Side-chain swaps in a minibinder against an archaeal HEPN domain protein

The target was a HEPN domain-containing protein from Archaea.

Target sequence: MRNLEMARDYAQRAARCLREAQLALTEGDPPMAARRSQEALELAVKALLRALGIEYPRSYDVSDALLEHRGRLPQPIRGKVEDLARLVSDLAAVRGPAFYGYEREGIPASRAFTGSYAERVYRRVEEYVTEIKRLIDALPQED

Starting binder sequence: MREELDRHIDEFSKGRNPKTAKEFEKAGAEFLKSLDPATRERFIKAYGVAEAFALFYHFVKANQ

All structures and effects on binding were computed predictions, not measurements.

The first mutant paired Y47A in the binder's third helix with F53A in its fourth, and the predicted outcome was a less stable complex. Both swaps removed aromatic rings, but neither the start nor the mutant could be placed reliably on the target, so no contact explained the loss. The start remained the incumbent, the best design so far and the parent of the next mutant.

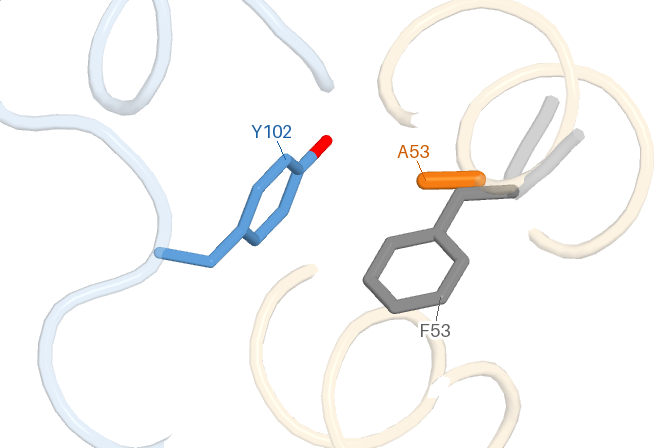
F53A near target Y102, with the old side chain in gray, the new one in orange and target residues in blue. Only one of the repeated predictions is pictured each time, with dashes for its possible hydrogen bonds; the text follows the consensus of the predictions, so the two can differ.

With F53L alone, the modeled complex seemed about as tightly bound as the incumbent's. The binding mode was still uncertain, although the tie suggested that binder position 53 did not require a ring. The swap was not kept.

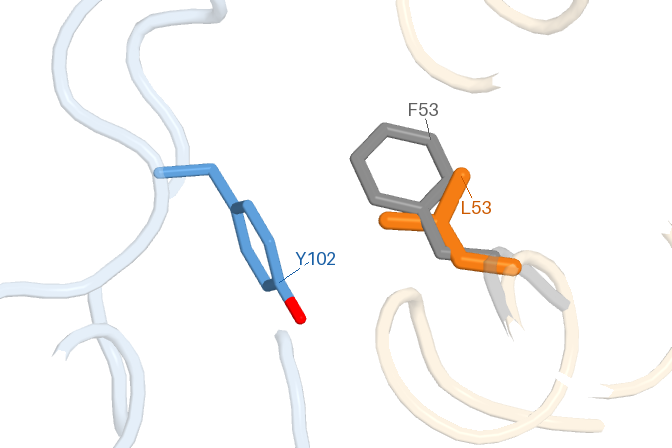
F53L beside target Y102.

When introduced together, K22D in the binder's second helix and A50I in its fourth impaired predicted binding. One reversed a charge and the other added bulk. Without a dependable arrangement of the chains, neither could be singled out, and both were dropped.

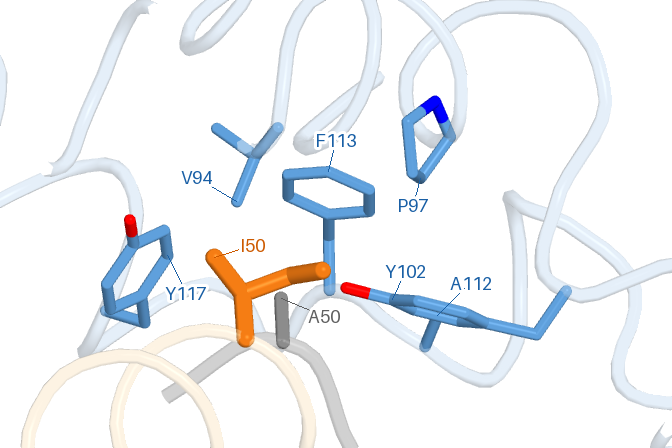
A50I among target V94, Y102, A112 and F113.

The computed verdict on H58Y, in the fourth helix, was reduced binding. Tyrosine is longer than histidine and places its polar group differently, but the interface was too poorly defined to show whether that mattered. The start stayed on.

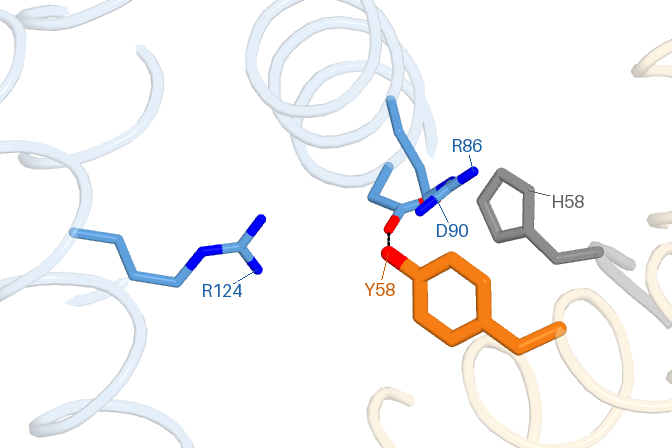
H58Y near target R86, D90 and R124.

For A54V, also in the fourth helix, the predicted consequence was a gain in binding. The binder now took up a well-defined position, with V54 resting against target D90. The extra methyl groups of valine may have filled space that alanine left open, helping to seat the helix. This mutant became the incumbent.

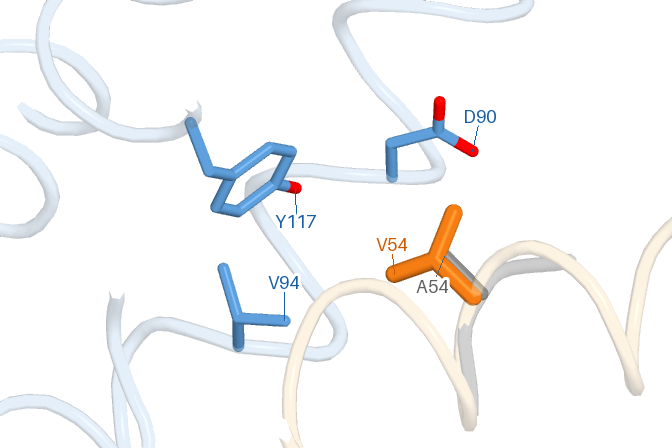
A54V with target D90, V94 and Y117.

The modeled complex suggested that V49M left binding about level with the new incumbent. Binder V49 lay against target Y102, I107 and A112, and methionine exchanged the I107 contact for one with target E105. Both residues made a backbone-to-backbone hydrogen bond to target A112, which probably helped this position accept either hydrophobic side chain. Valine was retained.

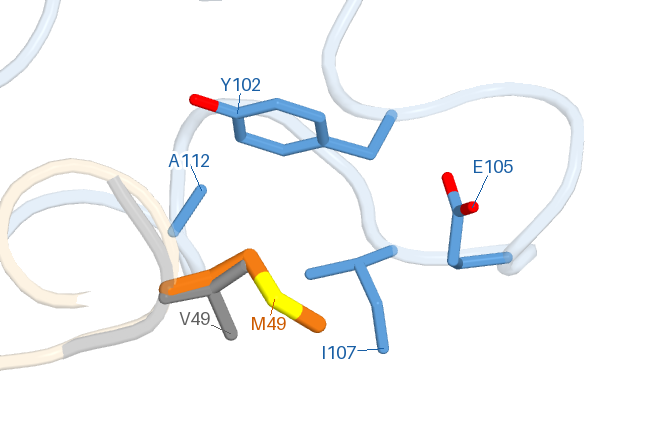
V49M among target Y102, E105, I107 and A112.

The expected outcome of E51Q was a destabilized complex. Binder E51, in the fourth helix, leaned on target Y117 and formed a salt bridge with target R120. Glutamine preserved the Y117 contact but offered R120 only a neutral hydrogen bond. Because the two side chains are nearly the same shape, the comparison pointed to the negative charge as the useful feature, and E51 stayed.

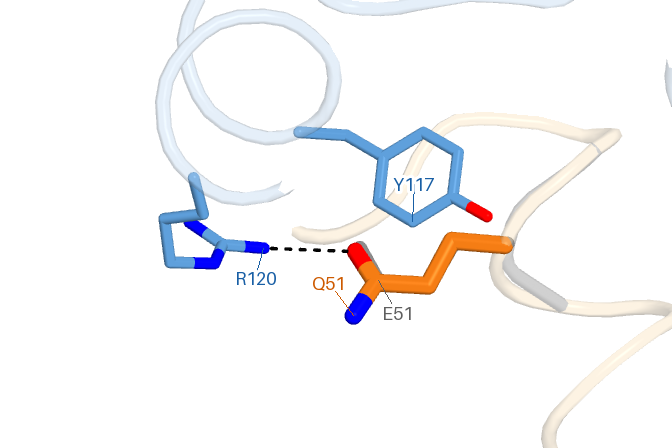
E51Q beside target Y117 and R120.

With Y47S, the modeled complex seemed far more loosely bound. Binder Y47 only grazed target T114, yet the serine mutant had no reliable placement. So slight a contact did not account for the loss; the ring may instead have supported the binder's own fold. The swap was rejected.

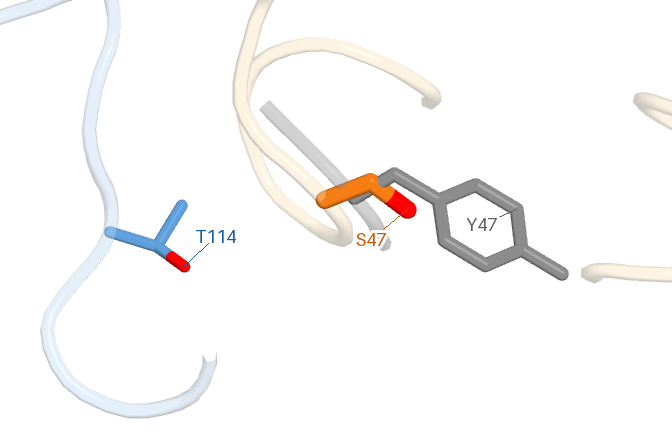
Y47S near target T114.

When introduced into the incumbent, E51L severely impaired predicted binding, and the docking became uncertain. Leucine can form neither glutamate's salt bridge nor glutamine's hydrogen bond to target R120, which plausibly explained why it cost more than E51Q. Glutamate was kept.

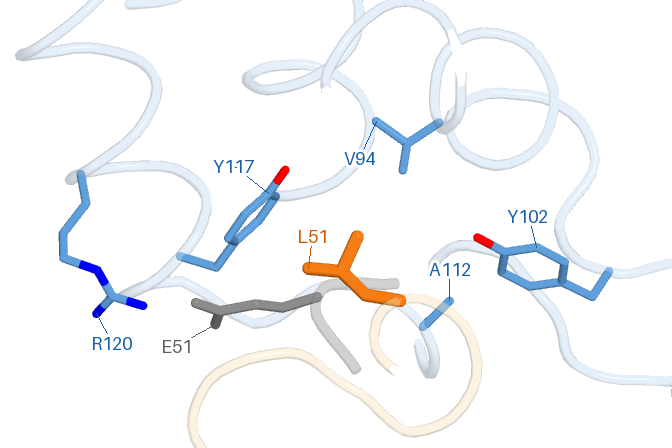
E51L with target residues including Y117 and R120.

The computed verdict on A50R was greatly reduced binding. Binder A50 nestled against target Y102 and F113 while its backbone hydrogen-bonded to that of target A112. With arginine, no clear binding mode remained. So close an approach probably left no room for a long, charged side chain, and the mutant was discarded.

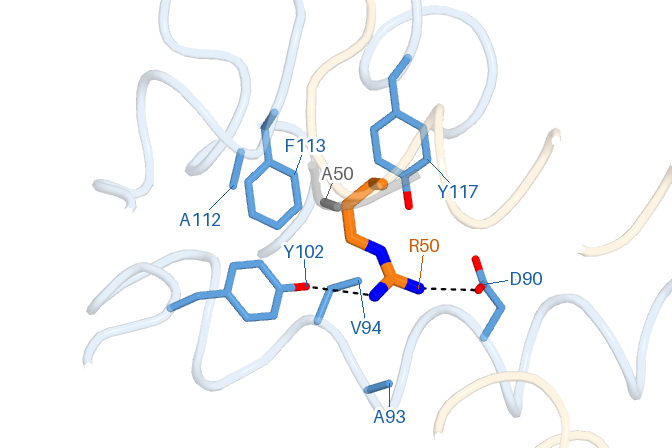
A50R among target V94, Y102, A112 and F113.

For A50I, this time on its own, the predicted consequence was a large loss of binding. The snug fit of alanine again gave way to an ill-defined complex. Since isoleucine is uncharged and hydrophobic, bulk was the likeliest problem that it shared with arginine. The incumbent stood.

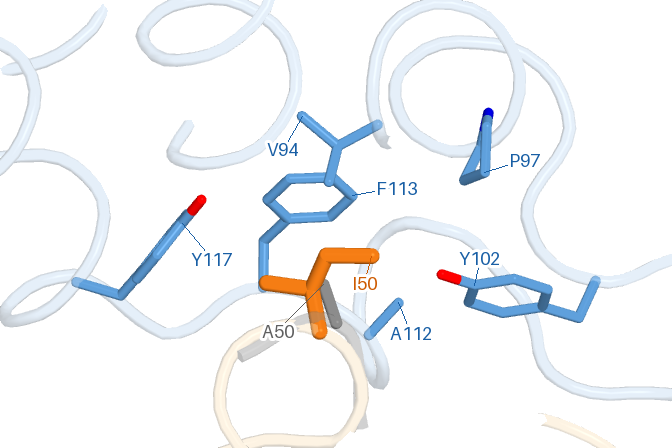
A50I with target V94, P97, Y102, A112, F113 and Y117.

The modeled complex suggested that E25Y, in the second helix, made little difference to binding. Binder E25 sat near the like-charged target E105, whereas tyrosine hydrogen-bonded to that residue and touched target Y102. Binder A29, however, lost its contact with target E105, perhaps offsetting those gains. The swap was not carried forward.

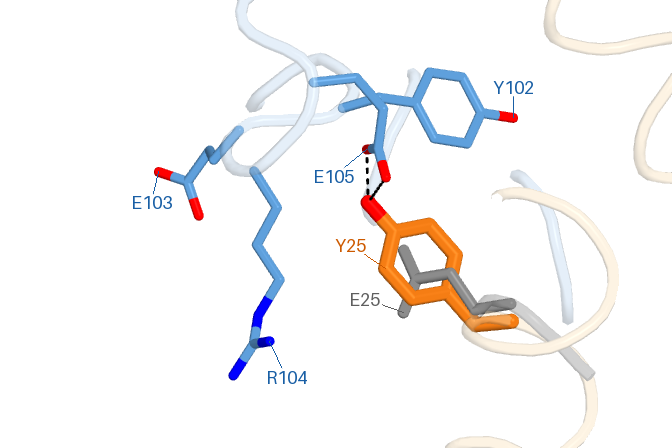
E25Y beside target Y102, E103, R104 and E105.

The predicted outcome of A29L together with Y57K was a more stable complex. In the second helix, L29 kept alanine's contact with target E105 and also reached target Y102. In the fourth, where Y57 had made no consistent contact, K57 formed a salt bridge with target D90 and a hydrogen bond to target S89. Binder A50 and F53 both left target Y102, gaining target V94 and A93 respectively. The added packing, the charge pair or both could have been responsible. The double mutant became the incumbent, with V54 still in place.

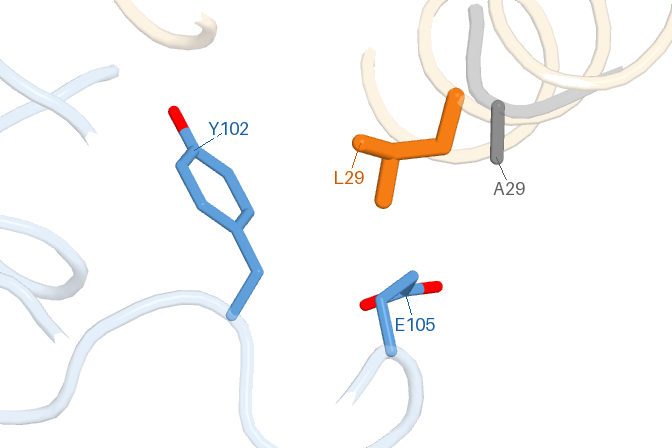
A29L near target Y102 and E105.

With A21N, the modeled complex seemed about as tightly bound as this incumbent's. Binder A21, in the second helix, had no lasting contact with the target. Asparagine hydrogen-bonded to the backbone and side chain of target S89 and touched target A93, while binder F53 gained target V94. The new bonds may only have repaid the cost of removing water from the polar groups. Alanine was retained.

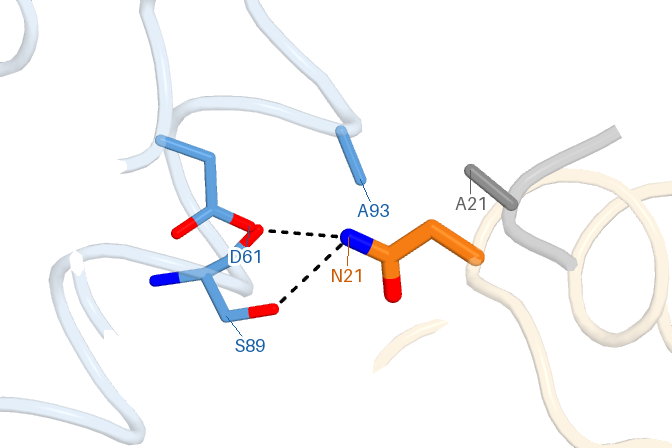
A21N with target D61, S89 and A93.

When introduced into this binder, Y47R sharply impaired predicted binding. In place of tyrosine's glancing contact with target T114, arginine brought a positive charge near target R120, and binder F53 lost contact with target A93. Repulsion may have contributed, but neutral serine had also fared very badly, so loss of the ring was the simpler common explanation. Y47 stayed.

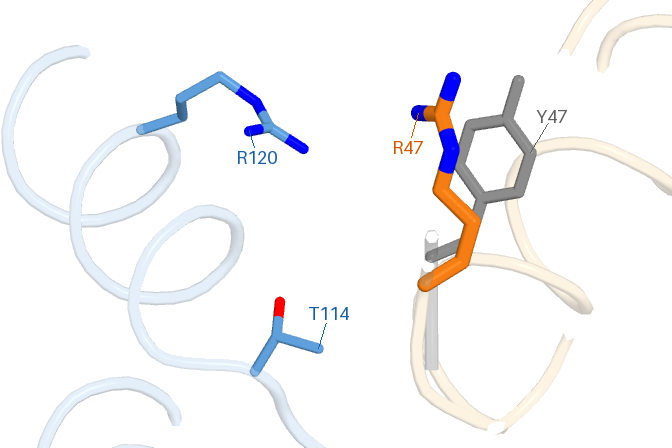
Y47R near target T114 and R120.

The computed verdict on E51W was much weaker binding. The incumbent's contacts with target Y117 and R120 gave way to an uncertain placement. A large aromatic surface apparently could not substitute for a carboxylate facing arginine, and the swap was dropped.

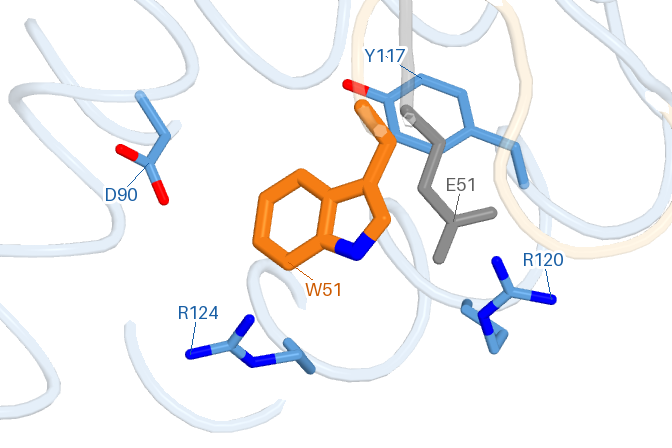
E51W among target D90, Y117, R120 and R124.

For E51K combined with K57A, the predicted consequence was a large loss of binding. The first swap set a positive charge where glutamate had paired with target R120, and the second removed the salt-bridge partner of target D90. The chains no longer docked convincingly, although each swap's share of the damage could not be separated. Neither was kept.

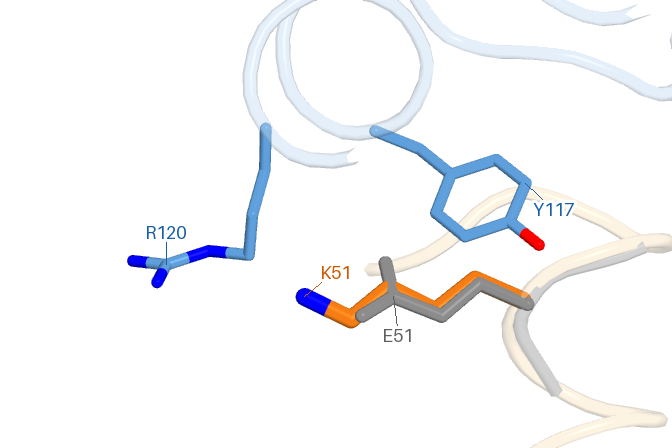
E51K beside target Y117 and R120.

The modeled complex suggested that A50V loosened binding relative to the incumbent. Valine retained alanine's contacts with target V94 and F113 and the backbone bond to target A112, and added packing against target Y102, A112 and Y117. Elsewhere, binder E25 gained target Y102, binder F53 moved from target A93 to V94, and binder V54 lost target D90. The extra contacts probably reflected crowding that shifted the helix, a reading consistent with the heavier losses from the larger isoleucine and arginine. Alanine remained.

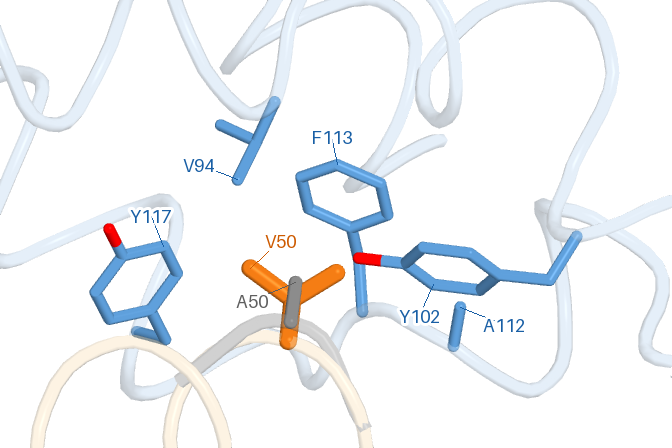
A50V among target V94, Y102, A112, F113 and Y117.

The predicted outcome of F53I was a stabilized complex. Binder F53 had rested on target A93, whereas isoleucine lay against target Y102, which binder E25 now touched as well. Binder A50 lost target V94, and binder K57 lost its hydrogen bond to target S89 but kept its salt bridge. A compact, branched side chain may have let the binder settle more closely around Y102. Leucine had merely tied, but in the starting sequence, so either shape or background could have explained the difference. This mutant became the incumbent.

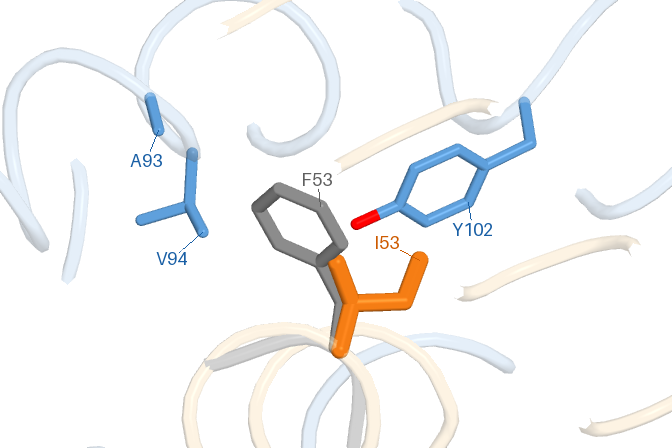
F53I with target A93, V94 and Y102.

The best design overall thus carried A29L, F53I, A54V and Y57K. Its predicted binding was far better than that of the start, and its interface was modeled with confidence.

Final binder sequence: MREELDRHIDEFSKGRNPKTAKEFEKAGLEFLKSLDPATRERFIKAYGVAEAIVLFKHFVKANQ

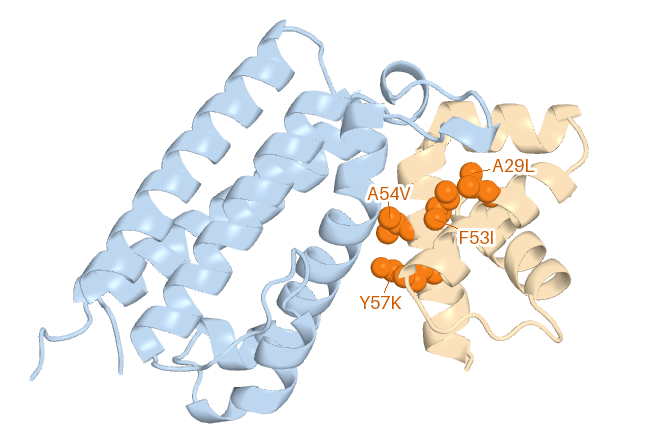
The whole final complex, with the target in pale blue, the binder in pale orange and side chains that differ from the start as orange spheres.

Against this target, the predictions favored an interface carried by the binder's fourth helix. At one end, binder V49 and A50 hydrogen-bonded through their backbones to target A112. Position 49 accepted valine or methionine, but position 50, against target F113, did best as a small alanine. Aliphatic side chains at binder positions 49 and 53, joined by L29 and E25 from the second helix, gathered around target Y102. Farther along, the favored arrangement set binder V54 against target D90 and binder H58 against target R86 and D90, with a hydrogen bond to the latter. Complementary charges completed the site: glutamate at binder position 51 for target R120, and lysine at 57 for target D90, although the lysine was never tested alone.

The predictions argued against enlarging binder A50, removing the negative charge of E51, putting tyrosine in place of H58, or replacing Y47 despite its slight contact with the target. Extra hydrogen bonds from binder positions 21 and 25 brought no clear predicted benefit.